# Antibody Fv design against a Phaeodactylibacter helix-turn-helix regulator

The binder covers a patch of the helix-turn-helix transcriptional regulator from Phaeodactylibacter sp. where helices end and run into loops. This surface mixes hydrophobic side chains with exposed backbone, some of it at glycines.

Target sequence: MAMYISKNINFLRKGLGFTQGDVAEKIGKTIATVSDYEKGRSLPPLDITVKLCNLFGVTLDELVSRDLAREGYSPQQPLPKEHTDKGNPELLNRLLVQKLEEVAEELKENYPEAYRKLKLEELIRKGK

Starting Fv: VH: DVHLQESGPGLVKPSQSLSLTCYVTGYSITLVSLWTWIRQFPGNKLEWMGYILHDGSTSYNPSLKNRISITRDTSKNQFFLKLNSVTAEDTASYYCAARVLGPGGFRDYWGQGTTLTVSS VL: QIVLTQSPAIMSASPGEKVTLTCSASSTIDDGSLYWYQQKPGSSPKLWIYSTSNLASGVPARFSGSGSGTSYSLTISSLEAEDGASYFCHQHLISSSTFGGGTKLEIK

Computed backbone of the complex, before any changes:
Amino acid sequence: MAMYISKNINFLRKGLGFTQGDVAEKIGKTIATVSDYEKGRSLPPLDITVKLCNLFGVTLDELVSRDLAREGYSPQQPLPKEHTDKGNPELLNRLLVQKLEEVAEELKENYPEAYRKLKLEELIRKGK
Amino acid sequence: DVHLQESGPGLVKPSQSLSLTCYVTGYSITLVSLWTWIRQFPGNKLEWMGYILHDGSTSYNPSLKNRISITRDTSKNQFFLKLNSVTAEDTASYYCAARVLGPGGFRDYWGQGTTLTVSS
Amino acid sequence: QIVLTQSPAIMSASPGEKVTLTCSASSTIDDGSLYWYQQKPGSSPKLWIYSTSNLASGVPARFSGSGSGTSYSLTISSLEAEDGASYFCHQHLISSSTFGGGTKLEIK
Repeated sequence: MAMYISKNINFLRKGLGFTQGDVAEKIGKTIATVSDYEKGRSLPPLDITVKLCNLFGVTLDELVSRDLAREGYSPQQPLPKEHTDKGNPELLNRLLVQKLEEVAEELKENYPEAYRKLKLEELIRKGK
Repeated sequence: DVHLQESGPGLVKPSQSLSLTCYVTGYSITLVSLWTWIRQFPGNKLEWMGYILHDGSTSYNPSLKNRISITRDTSKNQFFLKLNSVTAEDTASYYCAARVLGPGGFRDYWGQGTTLTVSS
Repeated sequence: QIVLTQSPAIMSASPGEKVTLTCSASSTIDDGSLYWYQQKPGSSPKLWIYSTSNLASGVPARFSGSGSGTSYSLTISSLEAEDGASYFCHQHLISSSTFGGGTKLEIK
């Protein structure tokens, strides 16, 4: 999955007229941290990414997976209120399932007893 | 296509309140944008009055903060300006506007404007 | 709080000339927050340049924007008759928003 999150944070912030300080306050981070996110020096954790989605009024898929400056965001119909208030739960679930799959593969190779005890395959199946 | 249209009384007496409606079609006011009121005085000076964000939070010009209220009705896709205690100095053309993210970047939409005169 | 100053209030130029309009800020601003609007008589303002140097959709390539800190400009490389309008600079921030006084560009 190509990630455009750093470019999109910068693009959306500037287009909406937020300073880096405005964003920092809303997400509970420092201006330096927001600058690092925009430059791609660090990636925001998932909980911060959801806060950014709410702040900018975009879904997680739009913020992370689309080049908004190039492709554009063209809502011809109102988005569901849940997306504007809470982010995109389906995308968040997919990212969590992907992370669980990575952890499960590492455990299966290196710690097979822990792999069996934690039943990660069942949790992954339920998330899918 | 996005369209904004102001509606209001045209004439208001001093000390009364001005109320304007912005009717929005083609785009939900809950989508990403700053839903904005701007006025233009005789002599063409522009003044930003305030925004209501897509999440319903507001920001106001400090020079107006004691007199201004911006609200919305998402079920009607409308947002509103109320300006209290008007004087002749509030005579202006009033615009609603939005900056909308679209293909190729940000695009502004402005209403046609409505002239409001404050006179006895 | 920020004051945007555009001088002169009226400028005249002939078709084909290079024209530069200026906007001075009373203190340093983020160049991502500086915008330009064009307004013709009887019409509402139109976004012309966003974030200092990016042309809005449909703006002719003869326009450009530049600047940083307290000094910003809009340049028309070869003036056309249709460019006669008032041009306003604008600082667009969530917490505050300020317009310059505008420059009326008249075509000789």

Numbering is sequential along each chain and follows no antibody scheme. Binder residues are marked heavy-chain or light-chain, and unmarked residues belong to the target. Every structure and outcome here reflects how a prediction model sees the interface, and none is a laboratory measurement.

In the starting design, heavy-chain V32 lies against target L16, F56, G57 and Y73, while heavy-chain H54 hydrogen-bonds to the backbone of L55 and G57. Heavy-chain L101 and heavy-chain F106 both meet F11, and the light chain follows the stretch from K14 to D22. This design is the first lead, and each candidate is made from, and compared with, the current lead.

## Heavy-chain G104S and F106Y

Heavy-chain G104S with F106Y ranks lower than the starting design. In the lead's CDR-H3, the glycine sits lightly against A69, R70 and G72, and the phenylalanine rests on F11 and G15. Both mutations add a hydroxyl, but the candidate cannot be placed reliably on the target, so contacts offer no explanation.

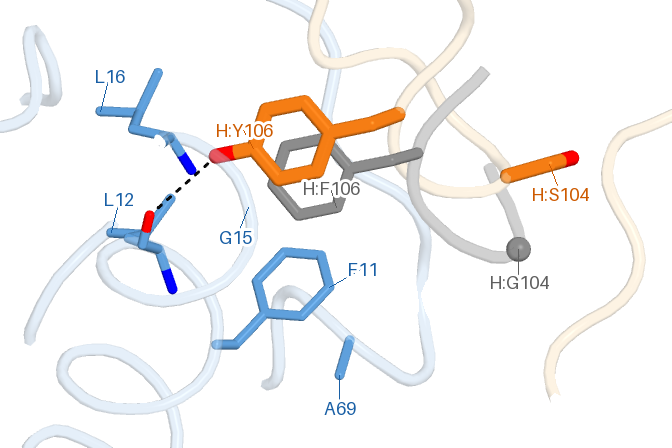
Heavy-chain F106Y and G104S near target F11, L12, G15, L16 and A69, with old side chains in gray, new ones in orange and target residues in blue. The close-ups each come from a single predicted structure, whose polar contacts are dashed; the text goes by what most predictions agree on, which may be fewer bonds.

## Heavy-chain L101I and light-chain I94F

Together, heavy-chain L101I and light-chain I94F are predicted to boost binding. The CDR-H3 isoleucine keeps the leucine's contacts with F11 and Y73 and adds G72, while nearby heavy-chain G104 gains a backbone hydrogen bond to A69. In CDR-L3, the phenylalanine retains the backbone bond to G17 and the packing against F18, but gives up packing with G17 and D22.

Branching closer to the backbone may help isoleucine seat CDR-H3, although this pair does not separate the two effects. Both mutations are carried forward.

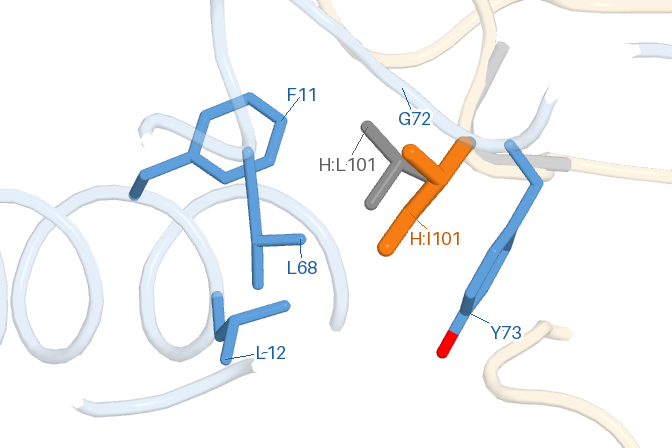
Heavy-chain L101I beside target F11, L12, L68, G72 and Y73.

## Heavy-chain S33R and G105L

The candidate with heavy-chain S33R and G105L ranks lower and is dropped. The CDR-H1 serine only grazes L16, whereas arginine hydrogen-bonds to the G57 backbone and forms a salt bridge with E62. In CDR-H3, however, leucine loses the glycine's backbone bond to A69. The Fv moves, and heavy-chain V32 comes away from L16, V58 and Y73, losses that may outweigh the new polar contacts.

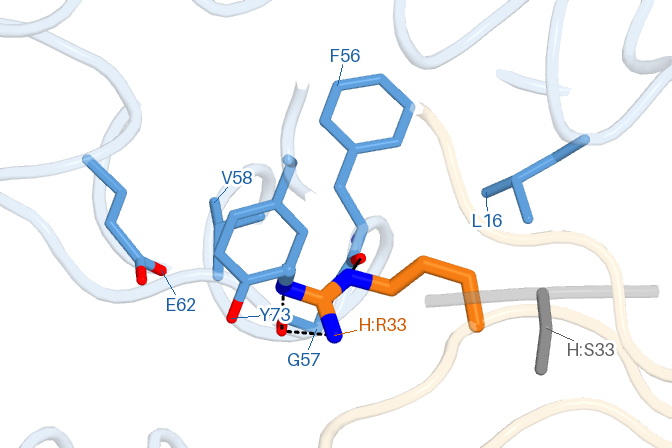
Heavy-chain S33R with target L16, G57, V58, E62 and Y73.

## Heavy-chain H54F

Heavy-chain H54F leaves the ranking essentially unchanged. Phenylalanine covers L16, F56 and G57 as the CDR-H2 histidine does, but cannot make its hydrogen bonds to the F56 and G57 backbone. Ring packing may be what matters here, or greater hydrophobicity may offset the lost bonds. The lead keeps histidine.

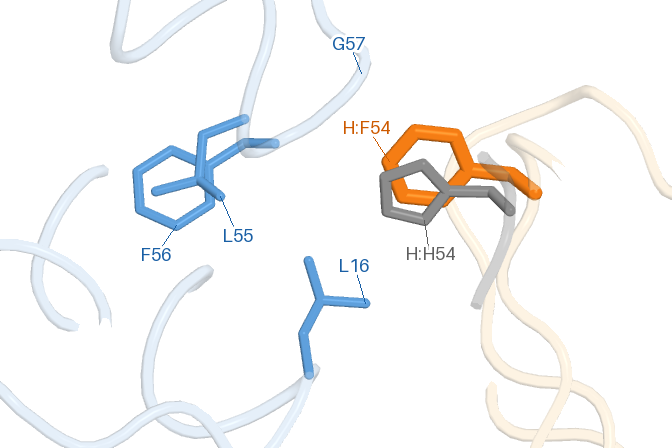
Heavy-chain H54F beside target L16, L55, F56 and G57.

## Heavy-chain Y27A and P103L

Heavy-chain Y27A with P103L is predicted to diminish binding sharply. In the current lead, the CDR-H1 tyrosine leans on Y73 and the CDR-H3 proline skims A69 through G72. No dependable binding geometry emerges for the candidate. Losing an aromatic contact or loosening the loop could each be responsible, and neither mutation is kept.

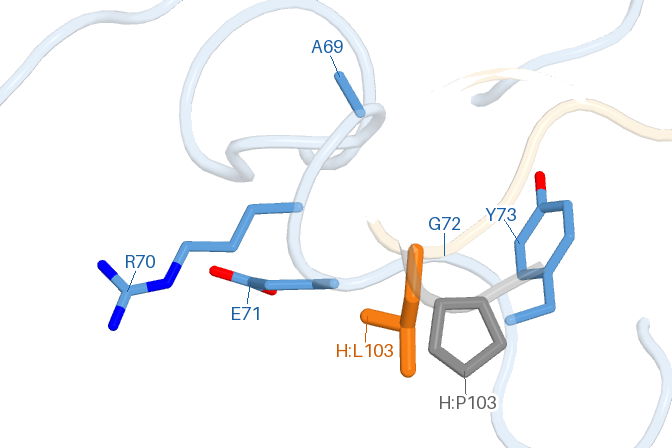
Heavy-chain P103L near target A69 through Y73, with the candidate superimposed on the earlier design's pose.

## Light-chain Y35F and L93W

With light-chain Y35F and L93W, the design ranks far lower. The CDR-L1 ring loses its hydroxyl and trades a faint contact with K14 for packing against G17. In CDR-L3, tryptophan presses on T19, which leucine only brushes. The Fv repositions, separating heavy-chain V32 from V58 and Y73 and heavy-chain H54 from L16. The light-chain gains seem to come at the heavy chain's expense, and the lead stands.

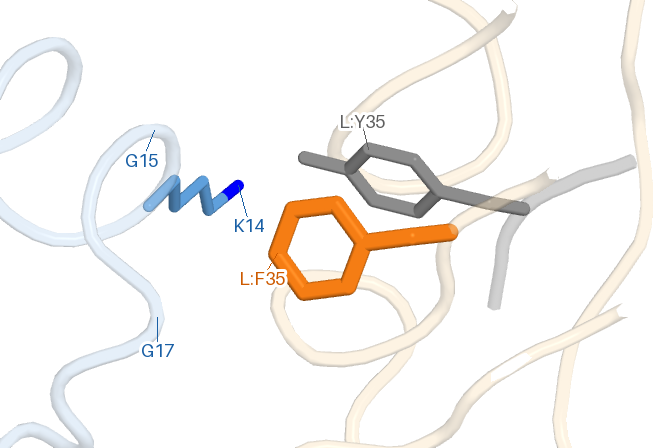
Light-chain Y35F beside target K14, G15 and G17.

## Heavy-chain L31F and G105R

Combining heavy-chain L31F and G105R is predicted to diminish binding. The CDR-H1 leucine's marginal contact with L79 disappears, as does the CDR-H3 glycine's backbone bond to A69. In the shifted complex, neither new residue finds a lasting partner. The lost bond is a plausible cause, though it is not isolated, and both mutations are discarded.

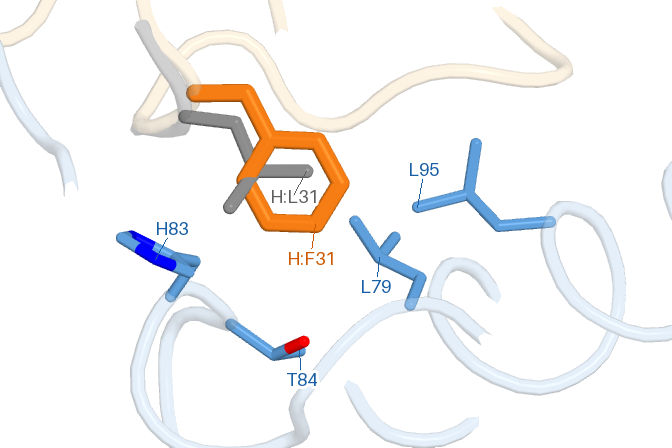
Heavy-chain L31F with target L79, H83, T84 and L95, the old binder overlaid on the new pose.

## Heavy-chain S28G and S33A

Heavy-chain S28G plus S33A ranks far lower and is set aside. Little changes locally: glycine just reaches Q77 where serine has no stable contact, and alanine grazes L16 as its predecessor does. Yet the Fv shifts, with heavy-chain V32 losing V58 and Y73 and heavy-chain H54 losing L16. The serines' own contacts do not explain so large a drop; one or both may help shape CDR-H1.

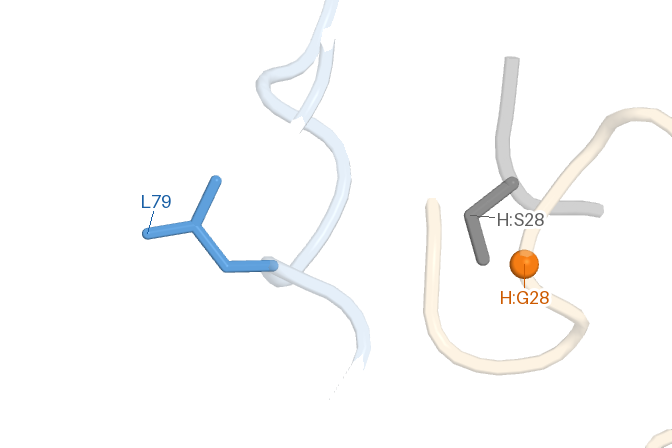
Heavy-chain S28G with target L79.

## Heavy-chain Y27L and S28Y

The CDR-H1 pair heavy-chain Y27L and S28Y ranks lower. Leucine fails to keep the original tyrosine's contact with Y73, and the new tyrosine next door makes only a glancing contact with K81. As the binder moves, heavy-chain H54 loses L16 and its bond to F56. A ring one position along appears to be no substitute, and the lead is unchanged.

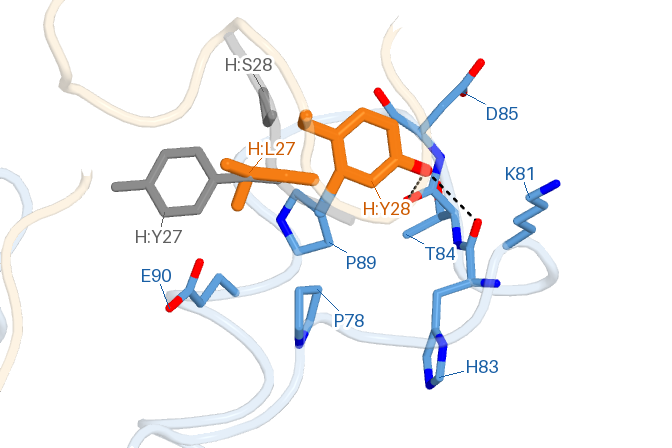
Heavy-chain S28Y and Y27L with target residues including P78, K81 and H83, the old binder overlaid on the new pose.

## Heavy-chain P103A and G104S

Predicted binding diminishes with heavy-chain P103A and G104S. Alanine, like proline, stays in loose contact around E71 and G72. Serine loses the glycine's backbone bonds to A69 and R70, and the bond from heavy-chain G105 to A69 also breaks as the Fv shifts. Proline's rigidity and glycine's unusual backbone angles may both help form this turn. Neither mutation is adopted.

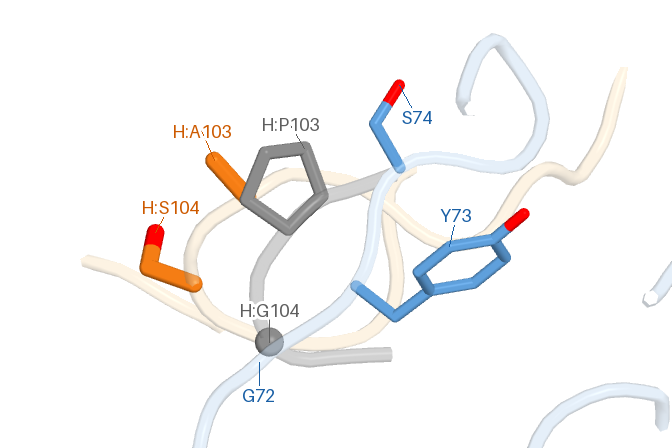
Heavy-chain P103A and G104S near target G72, Y73 and S74, the old binder overlaid on the new pose.

## Heavy-chain G105A and F106I

Heavy-chain G105A with F106I ranks lower, so the current lead stays. Even with a side chain as small as alanine's, the backbone bond to A69 is absent. Isoleucine hardly reaches G15, whereas phenylalanine spans F11, L12 and G15, and the displaced binder also loses heavy-chain V32 packing. Either the glycine or the flat ring could be the important loss.

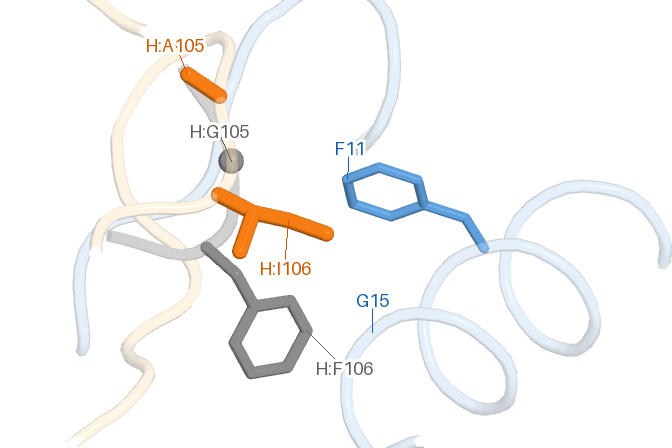
Heavy-chain F106I and G105A near target F11 and G15, the old binder overlaid on the new pose.

## Heavy-chain R99Q and light-chain F94D

The candidate carrying heavy-chain R99Q and light-chain F94D ranks far lower and is not kept. In the lead, the CDR-H3 arginine lightly contacts G15, while the phenylalanine lies on F18 and bonds through its backbone to G17. The candidate's placement is too uncertain to read. A carboxylate beside hydrophobic F18 could be costly, but the glutamine may also contribute.

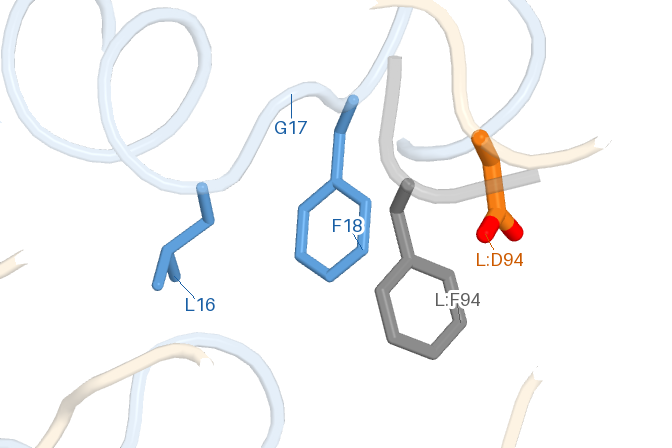
Light-chain F94D near target L16, G17 and F18, with the candidate superimposed on the earlier design's pose.

## Heavy-chain L31N

Heavy-chain L31N ranks about level with the current lead. The leucine's slight contact with L79 goes, and asparagine makes no persistent contact of its own. Although the Fv shifts, this side chain appears to contribute little. Leucine is retained.

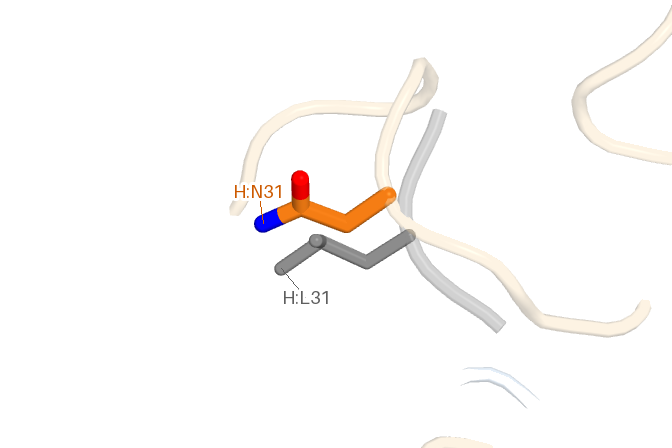
Heavy-chain L31N, with the old binder overlaid on the new pose and no target residue near enough to draw.

## Heavy-chain F106W

Heavy-chain F106W is predicted to boost binding greatly. Tryptophan preserves the phenylalanine's contacts with F11, L12 and G15, extends to L16, and hydrogen-bonds to the F11 backbone. The indole probably suits this helix because G15, having no side chain, leaves room for a broad ring, while the ring NH supplies a donor that phenylalanine lacks. The gain belongs to this mutation alone, and it joins the lead.

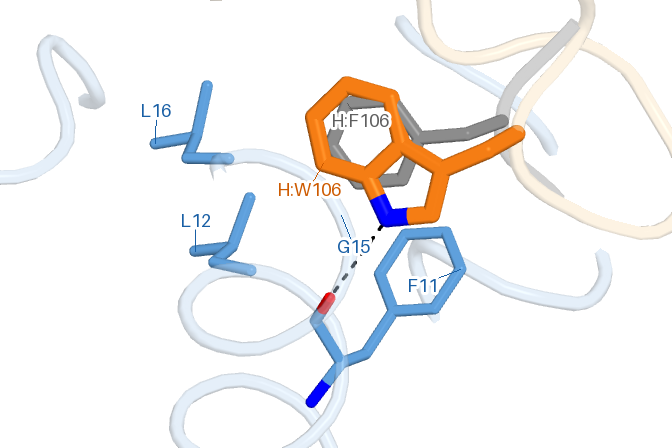
Heavy-chain F106W against target F11, L12, G15 and L16.

## Heavy-chain I101L and light-chain F94Y

Heavy-chain I101L, a reversion, ranks lower when paired with light-chain F94Y. Tyrosine reproduces the phenylalanine's contacts with G17 and F18. Leucine holds F11 and Y73 but loses G72, and heavy-chain G104 loses its bonds to A69 and R70, although heavy-chain G102 gains one to Y73. The contacts point toward CDR-H3 without clearing the tyrosine. Neither mutation goes forward.

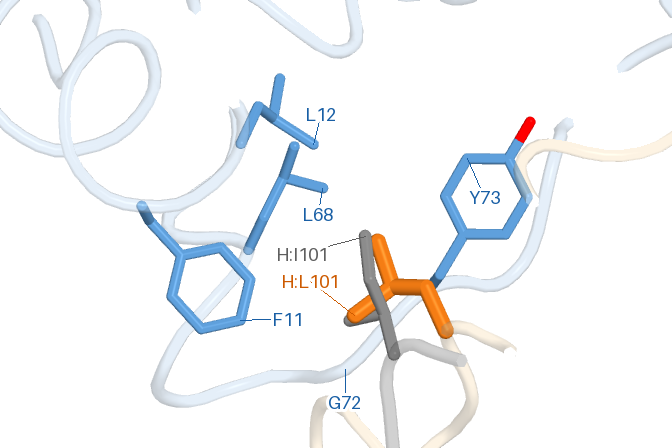
Heavy-chain I101L beside target F11, L12, L68, G72 and Y73.

## Heavy-chain R99H and light-chain S33I

With heavy-chain R99H and light-chain S33I, the candidate ranks higher and becomes the current lead. Histidine keeps the arginine's packing against G15 and adds a hydrogen bond to its backbone. In CDR-L1, isoleucine replaces a serine with no stable partner and lies against K14, probably along the lysine's hydrocarbon stem.

Light-chain D31 also gains a salt bridge with R13 and packing with K14, and heavy-chain P103 settles on E71, while light-chain H92 releases G17. Both mutations add contacts, so neither can take sole credit.

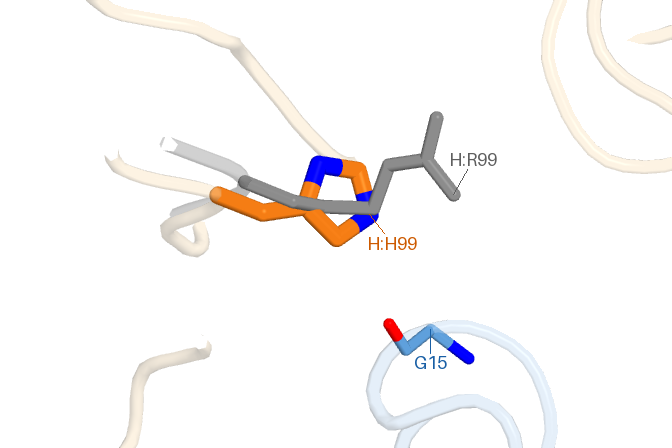
Heavy-chain R99H beside target G15.

## Heavy-chain I101L

On its own, heavy-chain I101L is predicted to diminish binding. Leucine still meets F11 and Y73, but swaps G72 for L68 and loses the isoleucine's backbone bond to Y73. Despite new backbone bonds elsewhere, heavy-chain P103 leaves E71 and heavy-chain G104 again loses A69 and R70. This isolates the preference for isoleucine, which likely holds the loop tip against the helix end. Isoleucine stays.

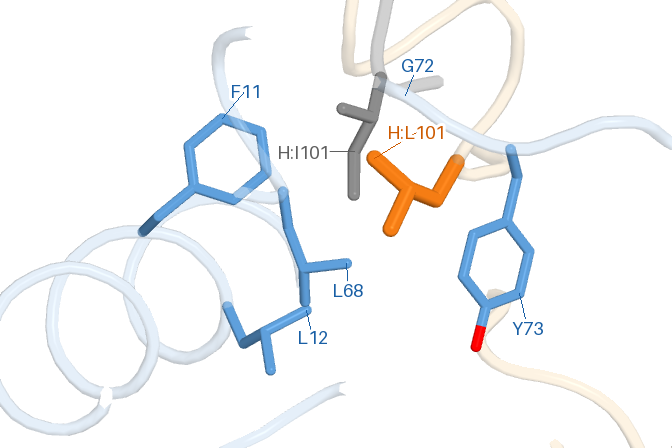
Heavy-chain I101L among target F11, L12, L68, G72 and Y73.

## The resulting design and what the target favors

The best design carries heavy-chain R99H, L101I and F106W with light-chain S33I and I94F. It ranks far higher than the starting Fv, and its interface is predicted with confidence.

Final Fv: VH: DVHLQESGPGLVKPSQSLSLTCYVTGYSITLVSLWTWIRQFPGNKLEWMGYILHDGSTSYNPSLKNRISITRDTSKNQFFLKLNSVTAEDTASYYCAAHVIGPGGWRDYWGQGTTLTVSS VL: QIVLTQSPAIMSASPGEKVTLTCSASSTIDDGILYWYQQKPGSSPKLWIYSTSNLASGVPARFSGSGSGTSYSLTISSLEAEDGASYFCHQHLFSSSTFGGGTKLEIK

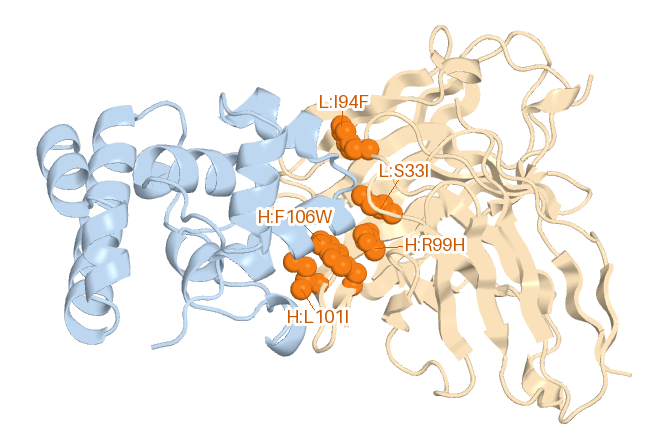
The whole final complex, with the target in pale blue, the binder in pale orange and side chains that differ from the start as orange spheres.

The predictions favor a CDR-H3 that combines hydrophobic packing with hydrogen bonds to the target's backbone. The clearest preferences are tryptophan at heavy-chain 106, covering F11, L12, G15 and L16, and isoleucine over leucine at heavy-chain 101, bridging F11, G72 and Y73. Support from paired mutations extends to histidine at heavy-chain 99 by G15, an aliphatic residue at light-chain 33 by K14, and a hydrophobic ring at light-chain 94 by F18.

Around this core, the favored design keeps heavy-chain Y27 on Y73 and heavy-chain V32 against L16, V58 and Y73. Heavy-chain 54 accepts histidine or phenylalanine, and heavy-chain 31 accepts leucine or asparagine.

The predictions argue against replacing the proline and glycines at heavy-chain 103 to 105 or the serines at heavy-chain 28 and 33. They also disfavor aspartate at light-chain 94 and the light-chain Y35F and L93W combination, though all these warnings rest on paired mutations. New contacts tend not to pay when they displace the Fv and cost it existing packing and backbone bonds.